# Editing an antibody Fv against HypA

The target was the hydrogenase maturation nickel metallochaperone HypA from Bacillota.

Target sequence: MHEGAVCTEIIDIVSRAAAANDIRKVDEIILSVGPYSCLNPGQLNFYFEVAREGTCMAQASILVERDEALTGVSQMYIREIRGE

Starting Fv, numbered sequentially along each chain: VH: EVQLVESGGGLVQPGRSLRLSCTTSGFTFSDKKMSWFRQAPGKGLEWVGFIASKFFGSTAEYAAFVKGRFTISRDDSRSIAYLQMTSLKPEDTAVYYCSRRERDEPFKMYWGQGTLVTVSS VL: DILMTQTPLSLSVTPGQPASISCKSSQSLSLIGLEPEFYWYLQKPGQSPQLLIYEVSNRVSGVPERFSGSGSGTDFTLKIRRVEAEDVGVYYCMQLLVTIFTFGQGTKVEIK

Structure prediction before any mutation:
Amino acid sequence: MHEGAVCTEIIDIVSRAAAANDIRKVDEIILSVGPYSCLNPGQLNFYFEVAREGTCMAQASILVERDEALTGVSQMYIREIRGE
Amino acid sequence: EVQLVESGGGLVQPGRSLRLSCTTSGFTFSDKKMSWFRQAPGKGLEWVGFIASKFFGSTAEYAAFVKGRFTISRDDSRSIAYLQMTSLKPEDTAVYYCSRRERDEPFKMYWGQGTLVTVSS
Amino acid sequence: DILMTQTPLSLSVTPGQPASISCKSSQSLSLIGLEPEFYWYLQKPGQSPQLLIYEVSNRVSGVPERFSGSGSGTDFTLKIRRVEAEDVGVYYCMQLLVTIFTFGQGTKVEIK
């Protein structure tokens, strides 16, 4: 449930950023999460693989990295969007 | 050579409308997003908004201060971007620039010479 | 709205001395943020803005090594190790967050 909502928000943010930067095909999305995050990367990518279809992210994956500087309970950031 | 030329500026009364044009050459216009910026006399730069390329449906986004008063559009057949301004306020007095940025070379940001809009009674 | 606050707004520097300009972002974050991109521009008198530093610390080709950028989170700094006469102008920080460009107010650098 929480990963599904995170996935939806990632798709919205990445779609807007891709349009603003002329990225026609997204290859990788780097998501940083804090040490207290309960986010499950495997489950997130499970939702993403279904939801990405028909978007510029259709062949993209989400790489989840831990960042100890993120101290908020649910704080997370998209660090980088890699694409063509 | 990439060229961007803004036009359509002038003196207008508050509450009126004005359409600015950005005539471009030297690149495939339909493939690129286009941005508008402004700089009030003696002030810093301010982003106005952008319009996405045709690939992304030519959708536009705007800065908060716009509040629905401006519309960015594009004519890909003529390689022209437009900024339609309505309900103009004295605070909108500025030199308006169109701009294009290369994705893979962020230092390659192309600017026009600007067009002055003066909103005054 | 995001605000970018530069300090100082004006700086008079003896030639050959260092200069430092600070830029702070007022970020209001939702559940997911996007890592902002930070840039430094110089607008010399009568000219369009020119990019000096992209992505916090990367100098544009041709920008002298005396310019350096640093910072993270919401706090960023541009340093000029030894200011020269050609460095006069107004320096702007700029943040790109998702699709939104936000500029600082500018810092005017003069030679005294």

All structures and binding outcomes here were predicted by computer, not measured.

## Round 1: VH Ser53Asn + VL Val98Lys

In the starting design, which served as the first template, VH Ser53 grazed target Asp22 and VL Val98 rested against target Arg16. According to the prediction, the double variant bound far worse than the template, and it was discarded. It had no reliable pose. Lysine may have been repelled by the like charge of target Arg16, but either edit could have been responsible.

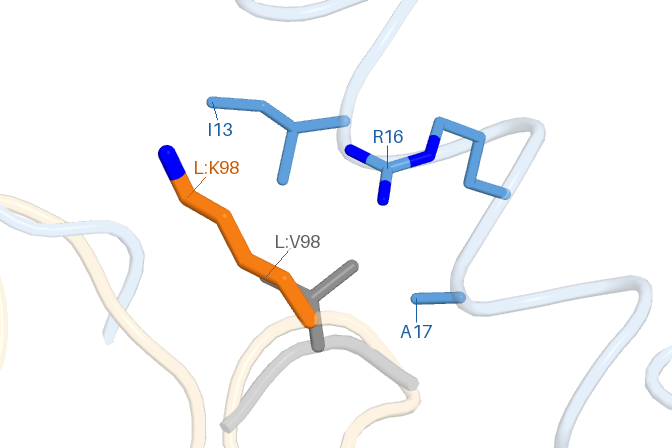
VL Val98Lys laid onto the earlier pose, with the old side chain gray, the new one orange, and target Ile13, Arg16 and Ala17 blue. In every panel, a dashed line is a polar contact in that particular model; the description keeps to bonds found in a majority of the models.

## Round 2: VH Phe56Ile

VH Phe56, in CDR-H2, lay across target Ala18, Ala19 and Asp22. With the template as the baseline, isoleucine sharply lowered predicted affinity and was rejected. The complex could not be modelled with confidence. A flat ring probably covered this helix end better than a shorter, β-branched side chain could.

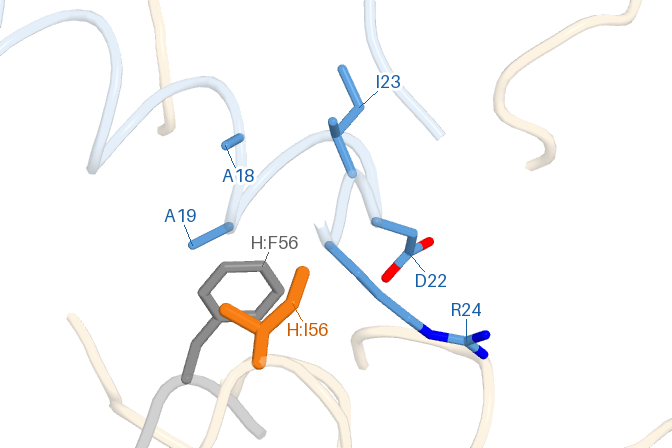
VH Phe56Ile beside target Ala18, Ala19, Asp22, Ile23 and Arg24.

## Round 3: VH Phe55Met + VL Gly33Ala

VH Phe55 leaned on target Arg24, while VL Gly33 formed backbone-to-backbone hydrogen bonds with target Met76 and Ile78. Predicted binding deteriorated severely, and the template stayed unchanged. No dependable pose emerged. Losing an aromatic ring beside arginine was one plausible cost, although the effects of the edits could not be separated.

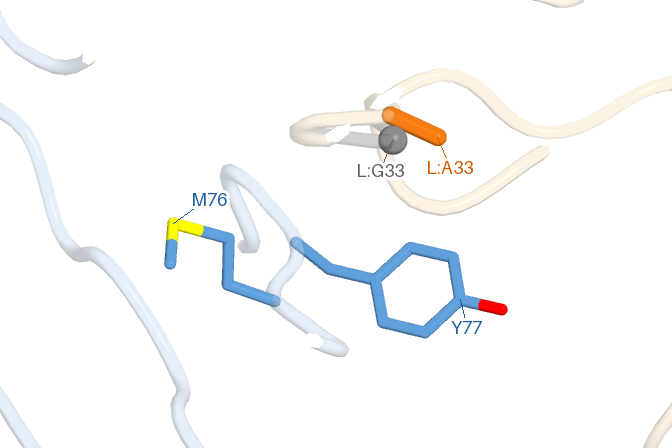
VL Gly33Ala beside target Met76 and Tyr77.

## Round 4: VH Arg101Thr

VH Arg101, in CDR-H3, hydrogen-bonded to target Asn21. With threonine, the Fv was predicted to grip the target better, and it became the template. VH Thr101 made no lasting contact, and VH Arg103 lost its bonds to the backbone of target Asp22 and Glu84, along with its packing against the latter. These losses did not explain the gain.

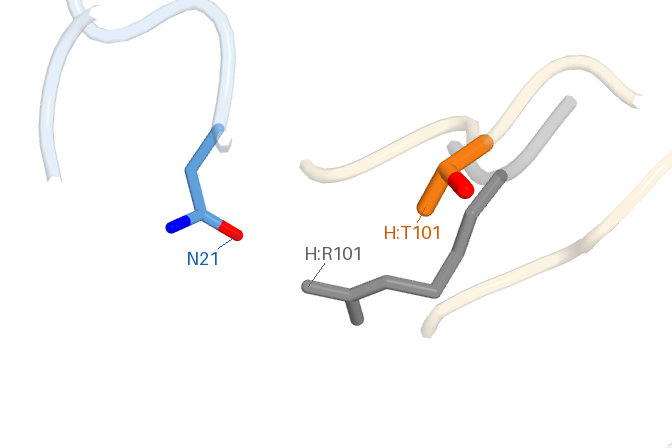
VH Arg101Thr beside target Asn21.

## Round 5: VL Val98Leu

VL Val98 now touched Ile13 and Arg16 on the target helix. The leucine variant's predicted affinity decreased relative to the template, so valine stayed. Leucine kept those partners and also reached target Ala17. The added contact brought no benefit, perhaps because a longer side chain fitted awkwardly against the helix.

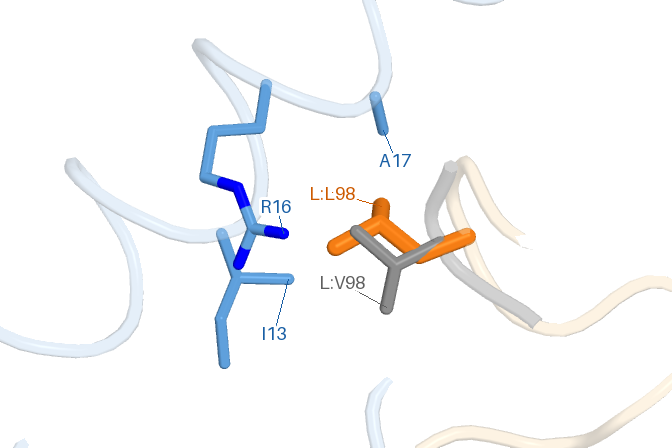
VL Val98Leu beside target Ile13, Arg16 and Ala17.

## Round 6: VH Lys33Ala + VL Ile32Leu

VH Lys33 packed against target Ala20 and Asp22 and hydrogen-bonded to both. VL Ile32 touched target Val6, Glu9, Ile13, Met76 and Ile78. According to the prediction, the variant bound better than the template, and both edits were carried forward.

VH Ala33 lost the bond to the backbone of target Ala20 but still touched that residue, and its own backbone still bonded to target Asp22. VL Leu32 exchanged target Val6 and Ile78 for Ile10 and Tyr77, and VL Glu35 also met that tyrosine. Leucine may have fitted better between helix and strand, or removing the lysine may have eased crowding.

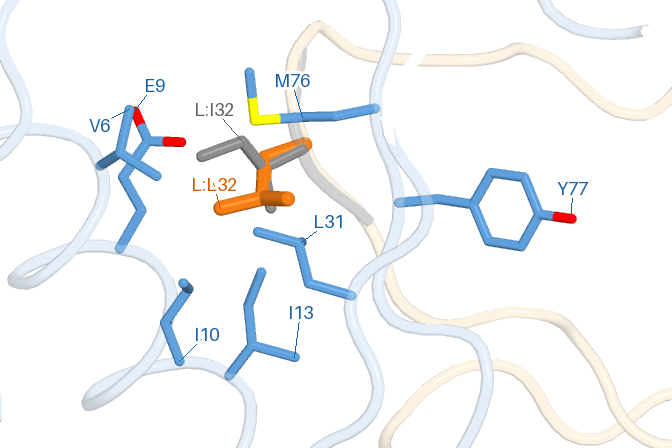
VL Ile32Leu among target Val6, Glu9, Ile10, Ile13, Met76 and Tyr77.

## Round 7: VH Phe50Pro + VH Arg103Leu

VH Phe50 covered target Ala20. VH Arg103 lay against target Asn21 and Ile23 and bonded to the backbone of target Gly83. Relative to the template, the pair greatly lowered computed affinity and was dropped. The pose was too uncertain to interpret. Proline could have distorted the VH strand, and leucine could not supply arginine's side-chain hydrogen bond.

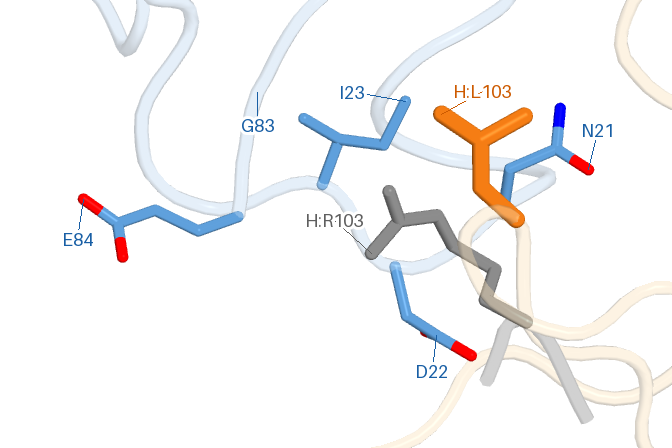
VH Arg103Leu laid onto the earlier pose, near target Asn21, Asp22, Ile23, Gly83 and Glu84.

## Round 8: VH Thr101Arg + VL Gly33Phe

VH Thr101 only brushed target Ala20, and the backbone of VL Gly33 bonded to that of target Ile78. Predicted binding improved over the template, which this variant replaced.

The restored VH Arg101 touched and hydrogen-bonded to target Asn21. VL Phe33 bonded to the backbone of target Met76 and Ile78 and rested against Tyr77 between them. VL Leu31 gained a backbone bond to target Met76, and VL Leu34 reached target Ile13. Firmer pairing of CDR-L1 with the target strand was a likely reason, since arginine had been the poorer residue in round 4, but phenylalanine was not introduced alone.

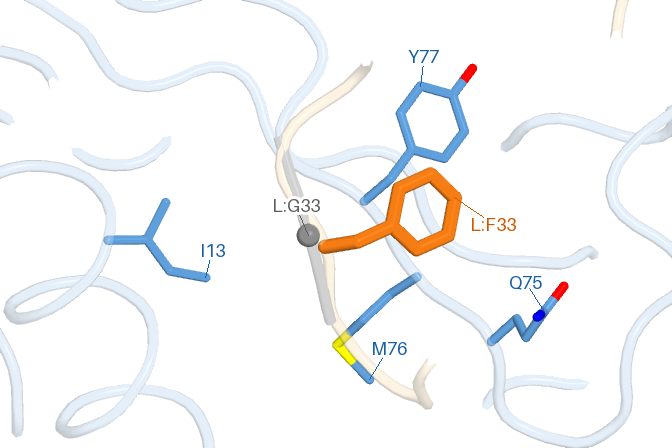
VL Gly33Phe beside target Ile13, Gln75, Met76 and Tyr77.

## Round 9: VH Phe56Leu + VL Phe33Leu

VH Phe56 contacted target Ala18, Ala19, Asp22 and Ile23, while VL Phe33 held the target strand from Met76 to Ile78. With both leucines, the Fv was expected to grip less well than the template and was set aside.

VH Leu56 lost target Ala18, although VH Phe50 and Ala52 picked up target Ala19. VL Leu33 touched target Ile13 instead of Tyr77 and lost its backbone bonds, as VL Glu35 lost its bond to target Ile78. Weakened strand pairing probably contributed, but neither edit could be blamed alone.

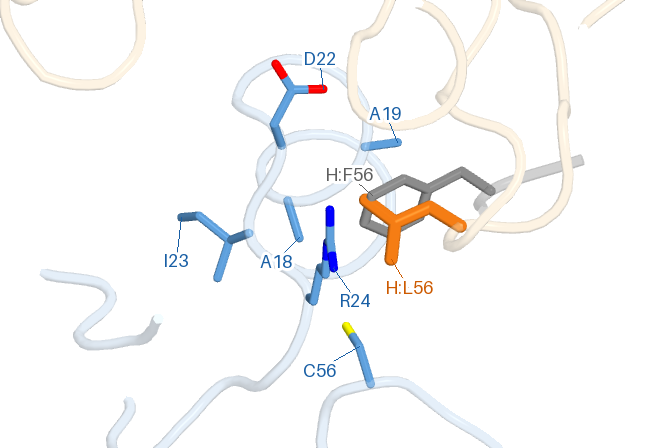
VH Phe56Leu near target Ala18, Ala19, Asp22 and Ile23.

## Round 10: VL Phe33Met

VL Phe33 lay against target Tyr77 and bonded to the backbone on either side of it. The methionine variant's predicted affinity was roughly maintained, and the template kept phenylalanine. Methionine reproduced those contacts. VL Leu32 and Glu35 both lost target Tyr77, but the former gained target Ile78 and the latter a salt bridge to target Arg79. A flexible hydrophobic side chain apparently could stand in for the ring.

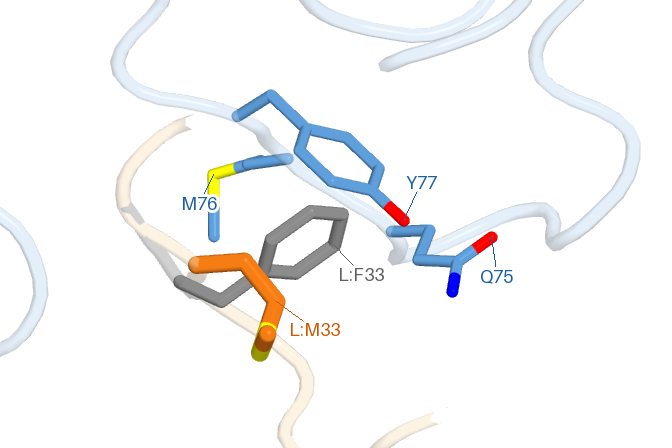
VL Phe33Met beside target Gln75, Met76 and Tyr77.

## Round 11: VH Phe56Glu

The ring of VH Phe56 spanned target Ala18, Ala19, Asp22 and Ile23. According to the prediction, the glutamate variant bound worse than the template, and it was not kept. Glutamate retained only target Ala19, which VH Phe50 now also touched. Reduced coverage probably mattered, consistent with the isoleucine and leucine variants, and a negative charge near target Asp22 may have added a cost.

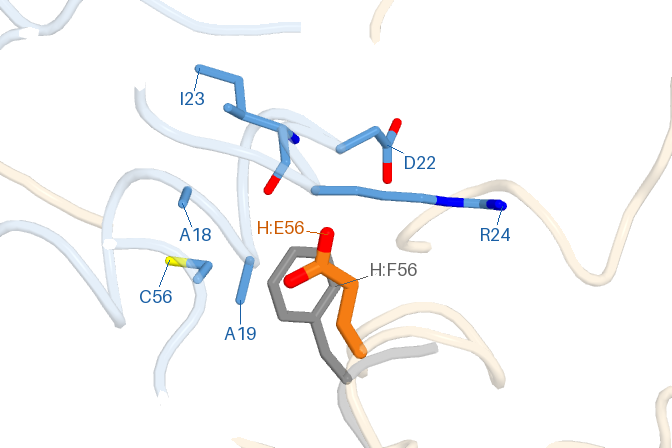
VH Phe56Glu near target Ala18, Ala19, Asp22 and Ile23.

## Round 12: VH Lys32Tyr

VH Lys32 made only glancing contact with target Asp22. Tyrosine kept computed affinity near the template's baseline and was not adopted. It too merely skimmed that aspartate, while VH Ala33 lost contact with target Ala20. Neither side chain at VH position 32 seemed to contribute much.

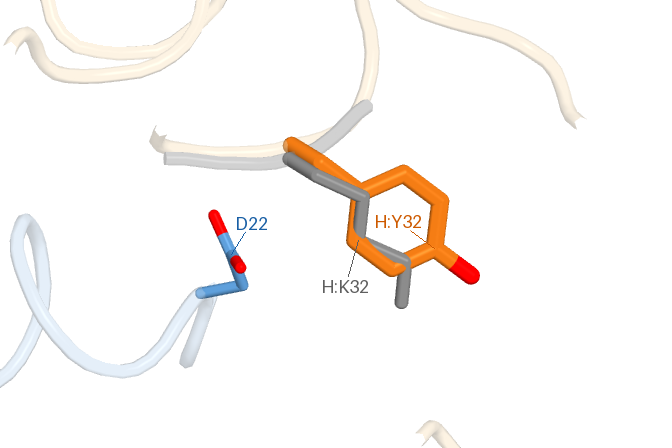
VH Lys32Tyr beside target Asp22.

## Round 13: VH Ala33Arg + VH Arg101Pro

VH Ala33 touched target Ala20 and bonded through its backbone to target Asp22, while VH Arg101 engaged target Asn21. Modelled binding deteriorated greatly versus the template, and both edits were rejected.

VH Arg33 bonded to the backbone of target Ala20, but the bond to target Asp22 disappeared. VH Pro101 made no stable contact, and VL Phe33 lost its bond to target Met76, although VH Phe56 gained target Arg24. Because threonine had been tolerated without touching target Asn21, proline's backbone constraint or the bulk of VH Arg33 seemed likelier causes than that lost contact.

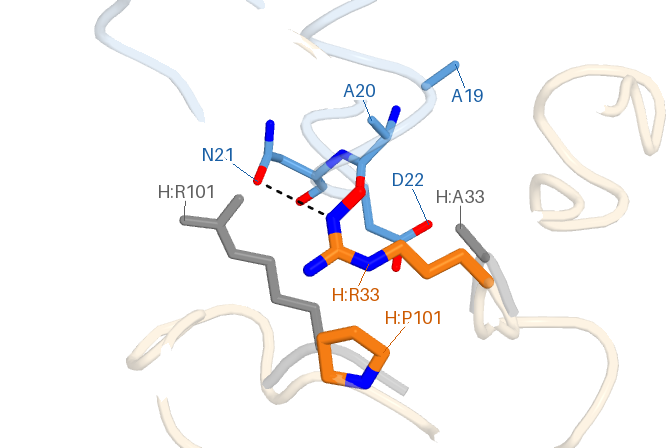
VH Ala33Arg + VH Arg101Pro beside target Ala19, Ala20, Asn21 and Asp22.

## Round 14: VH Arg103His + VL Leu32Asn

VH Arg103 bonded to the backbone of target Asp22 and touched target Glu84. VL Leu32 nestled among target Glu9, Ile10, Met76 and Tyr77. With these edits, the predicted grip was weaker, so the template stood.

VH His103 had no persistent partner, and VL Asn32 scarcely reached target Ile13. VL Leu31 and Phe33 lost their backbone bonds to target Met76, and VL Val98 lost target Ala17. Histidine may have been too short, and asparagine too polar for a largely hydrophobic patch.

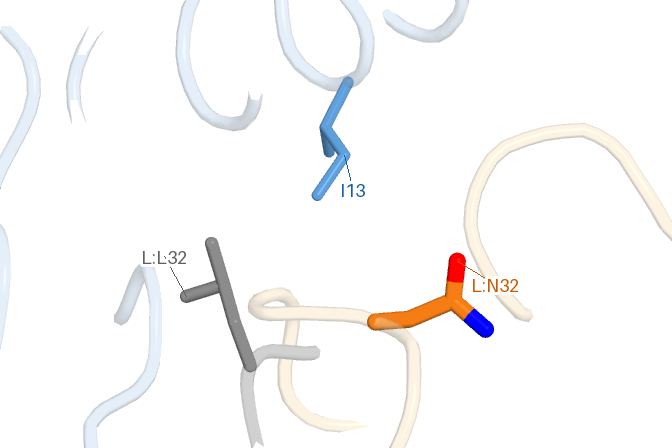
VL Leu32Asn near target Ile13, with the old binder laid onto the new pose.

## Round 15: VL Leu32Gly

VL Leu32 bridged Glu9 and Ile10 of the target helix and Met76 and Tyr77 of the target strand. The glycine variant's predicted affinity decreased, and the template retained leucine. Glycine hardly touched the strand. The backbone bonds from VL Leu31 and Phe33 to target Met76 vanished again, and VL Phe33 left target Tyr77. This single edit suggested that the hydrophobic side chain helped anchor the surrounding loop.

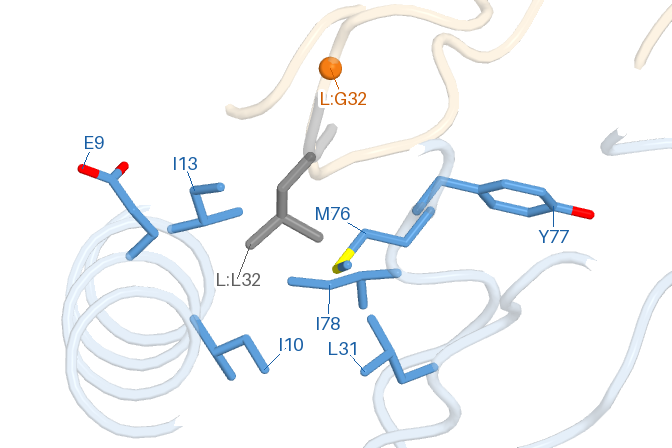
VL Leu32Gly among target Glu9, Ile10, Ile13, Met76, Tyr77 and Ile78.

## Round 16: VL Ser30Gln

VL Ser30 was in marginal contact with target Gln75. According to the prediction, the glutamine variant bound about as well as the template, which was retained. The contact remained marginal, suggesting that extra length offered little at this edge of the interface.

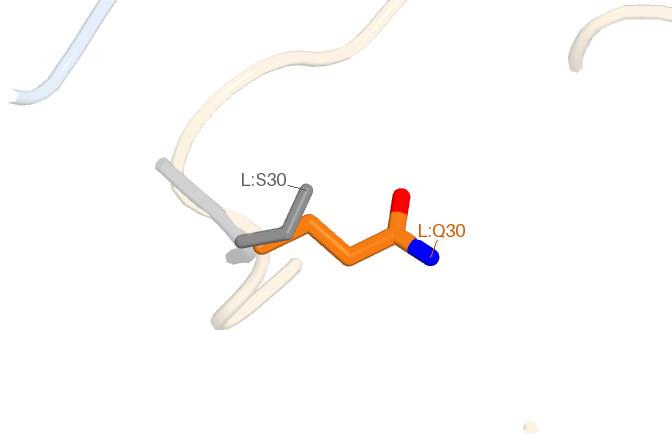
VL Ser30Gln, with no target residue close enough to be drawn.

## The best design and what HypA favored

The best design came from round 8 and was predicted to bind far better than the start, with a confidently modelled interface. It carried VH Lys33Ala + VL Ile32Leu + VL Gly33Phe, VH position 101 having returned to arginine.

Final Fv: VH: EVQLVESGGGLVQPGRSLRLSCTTSGFTFSDKAMSWFRQAPGKGLEWVGFIASKFFGSTAEYAAFVKGRFTISRDDSRSIAYLQMTSLKPEDTAVYYCSRRERDEPFKMYWGQGTLVTVSS VL: DILMTQTPLSLSVTPGQPASISCKSSQSLSLLFLEPEFYWYLQKPGQSPQLLIYEVSNRVSGVPERFSGSGSGTDFTLKIRRVEAEDVGVYYCMQLLVTIFTFGQGTKVEIK

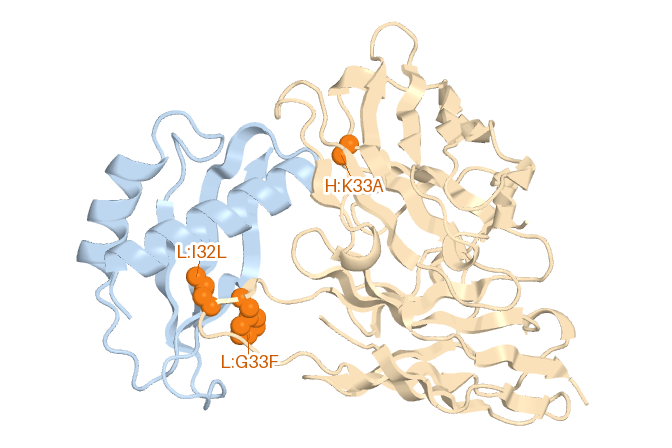
The final complex, with the target pale blue, the binder pale orange and the side chains that differ from the start as orange spheres.

The predictions favored a CDR-L1 whose backbone paired with target Met76 and Ile78, supported by hydrophobic side chains. Leucine suited VL position 32, between helix and strand, and either phenylalanine or methionine suited VL position 33, against target Tyr77.

Along the target helix and the following loop, they favored compact VL Val98 near target Arg16 and aromatic VH Phe56 over target Ala18 and Ala19. Small VH Ala33, aromatic VH Phe50 and Phe55, and long, hydrogen-bonding VH Arg103 were supported only by paired edits. Both threonine and arginine were workable at VH position 101. The salt bridges from VH Asp31 to target Arg24 and from VH Glu61 to target Arg16 were present at the start and end but never tested.

The predictions argued against replacing the ring of VH Phe56, lengthening VL Val98 or stripping the side chain from VL Leu32. Less certainly, they disfavored a polar residue at VL position 32 and proline at VH positions 50 and 101. Edits at the peripheral VH Lys32 and VL Ser30 left predicted binding about the same.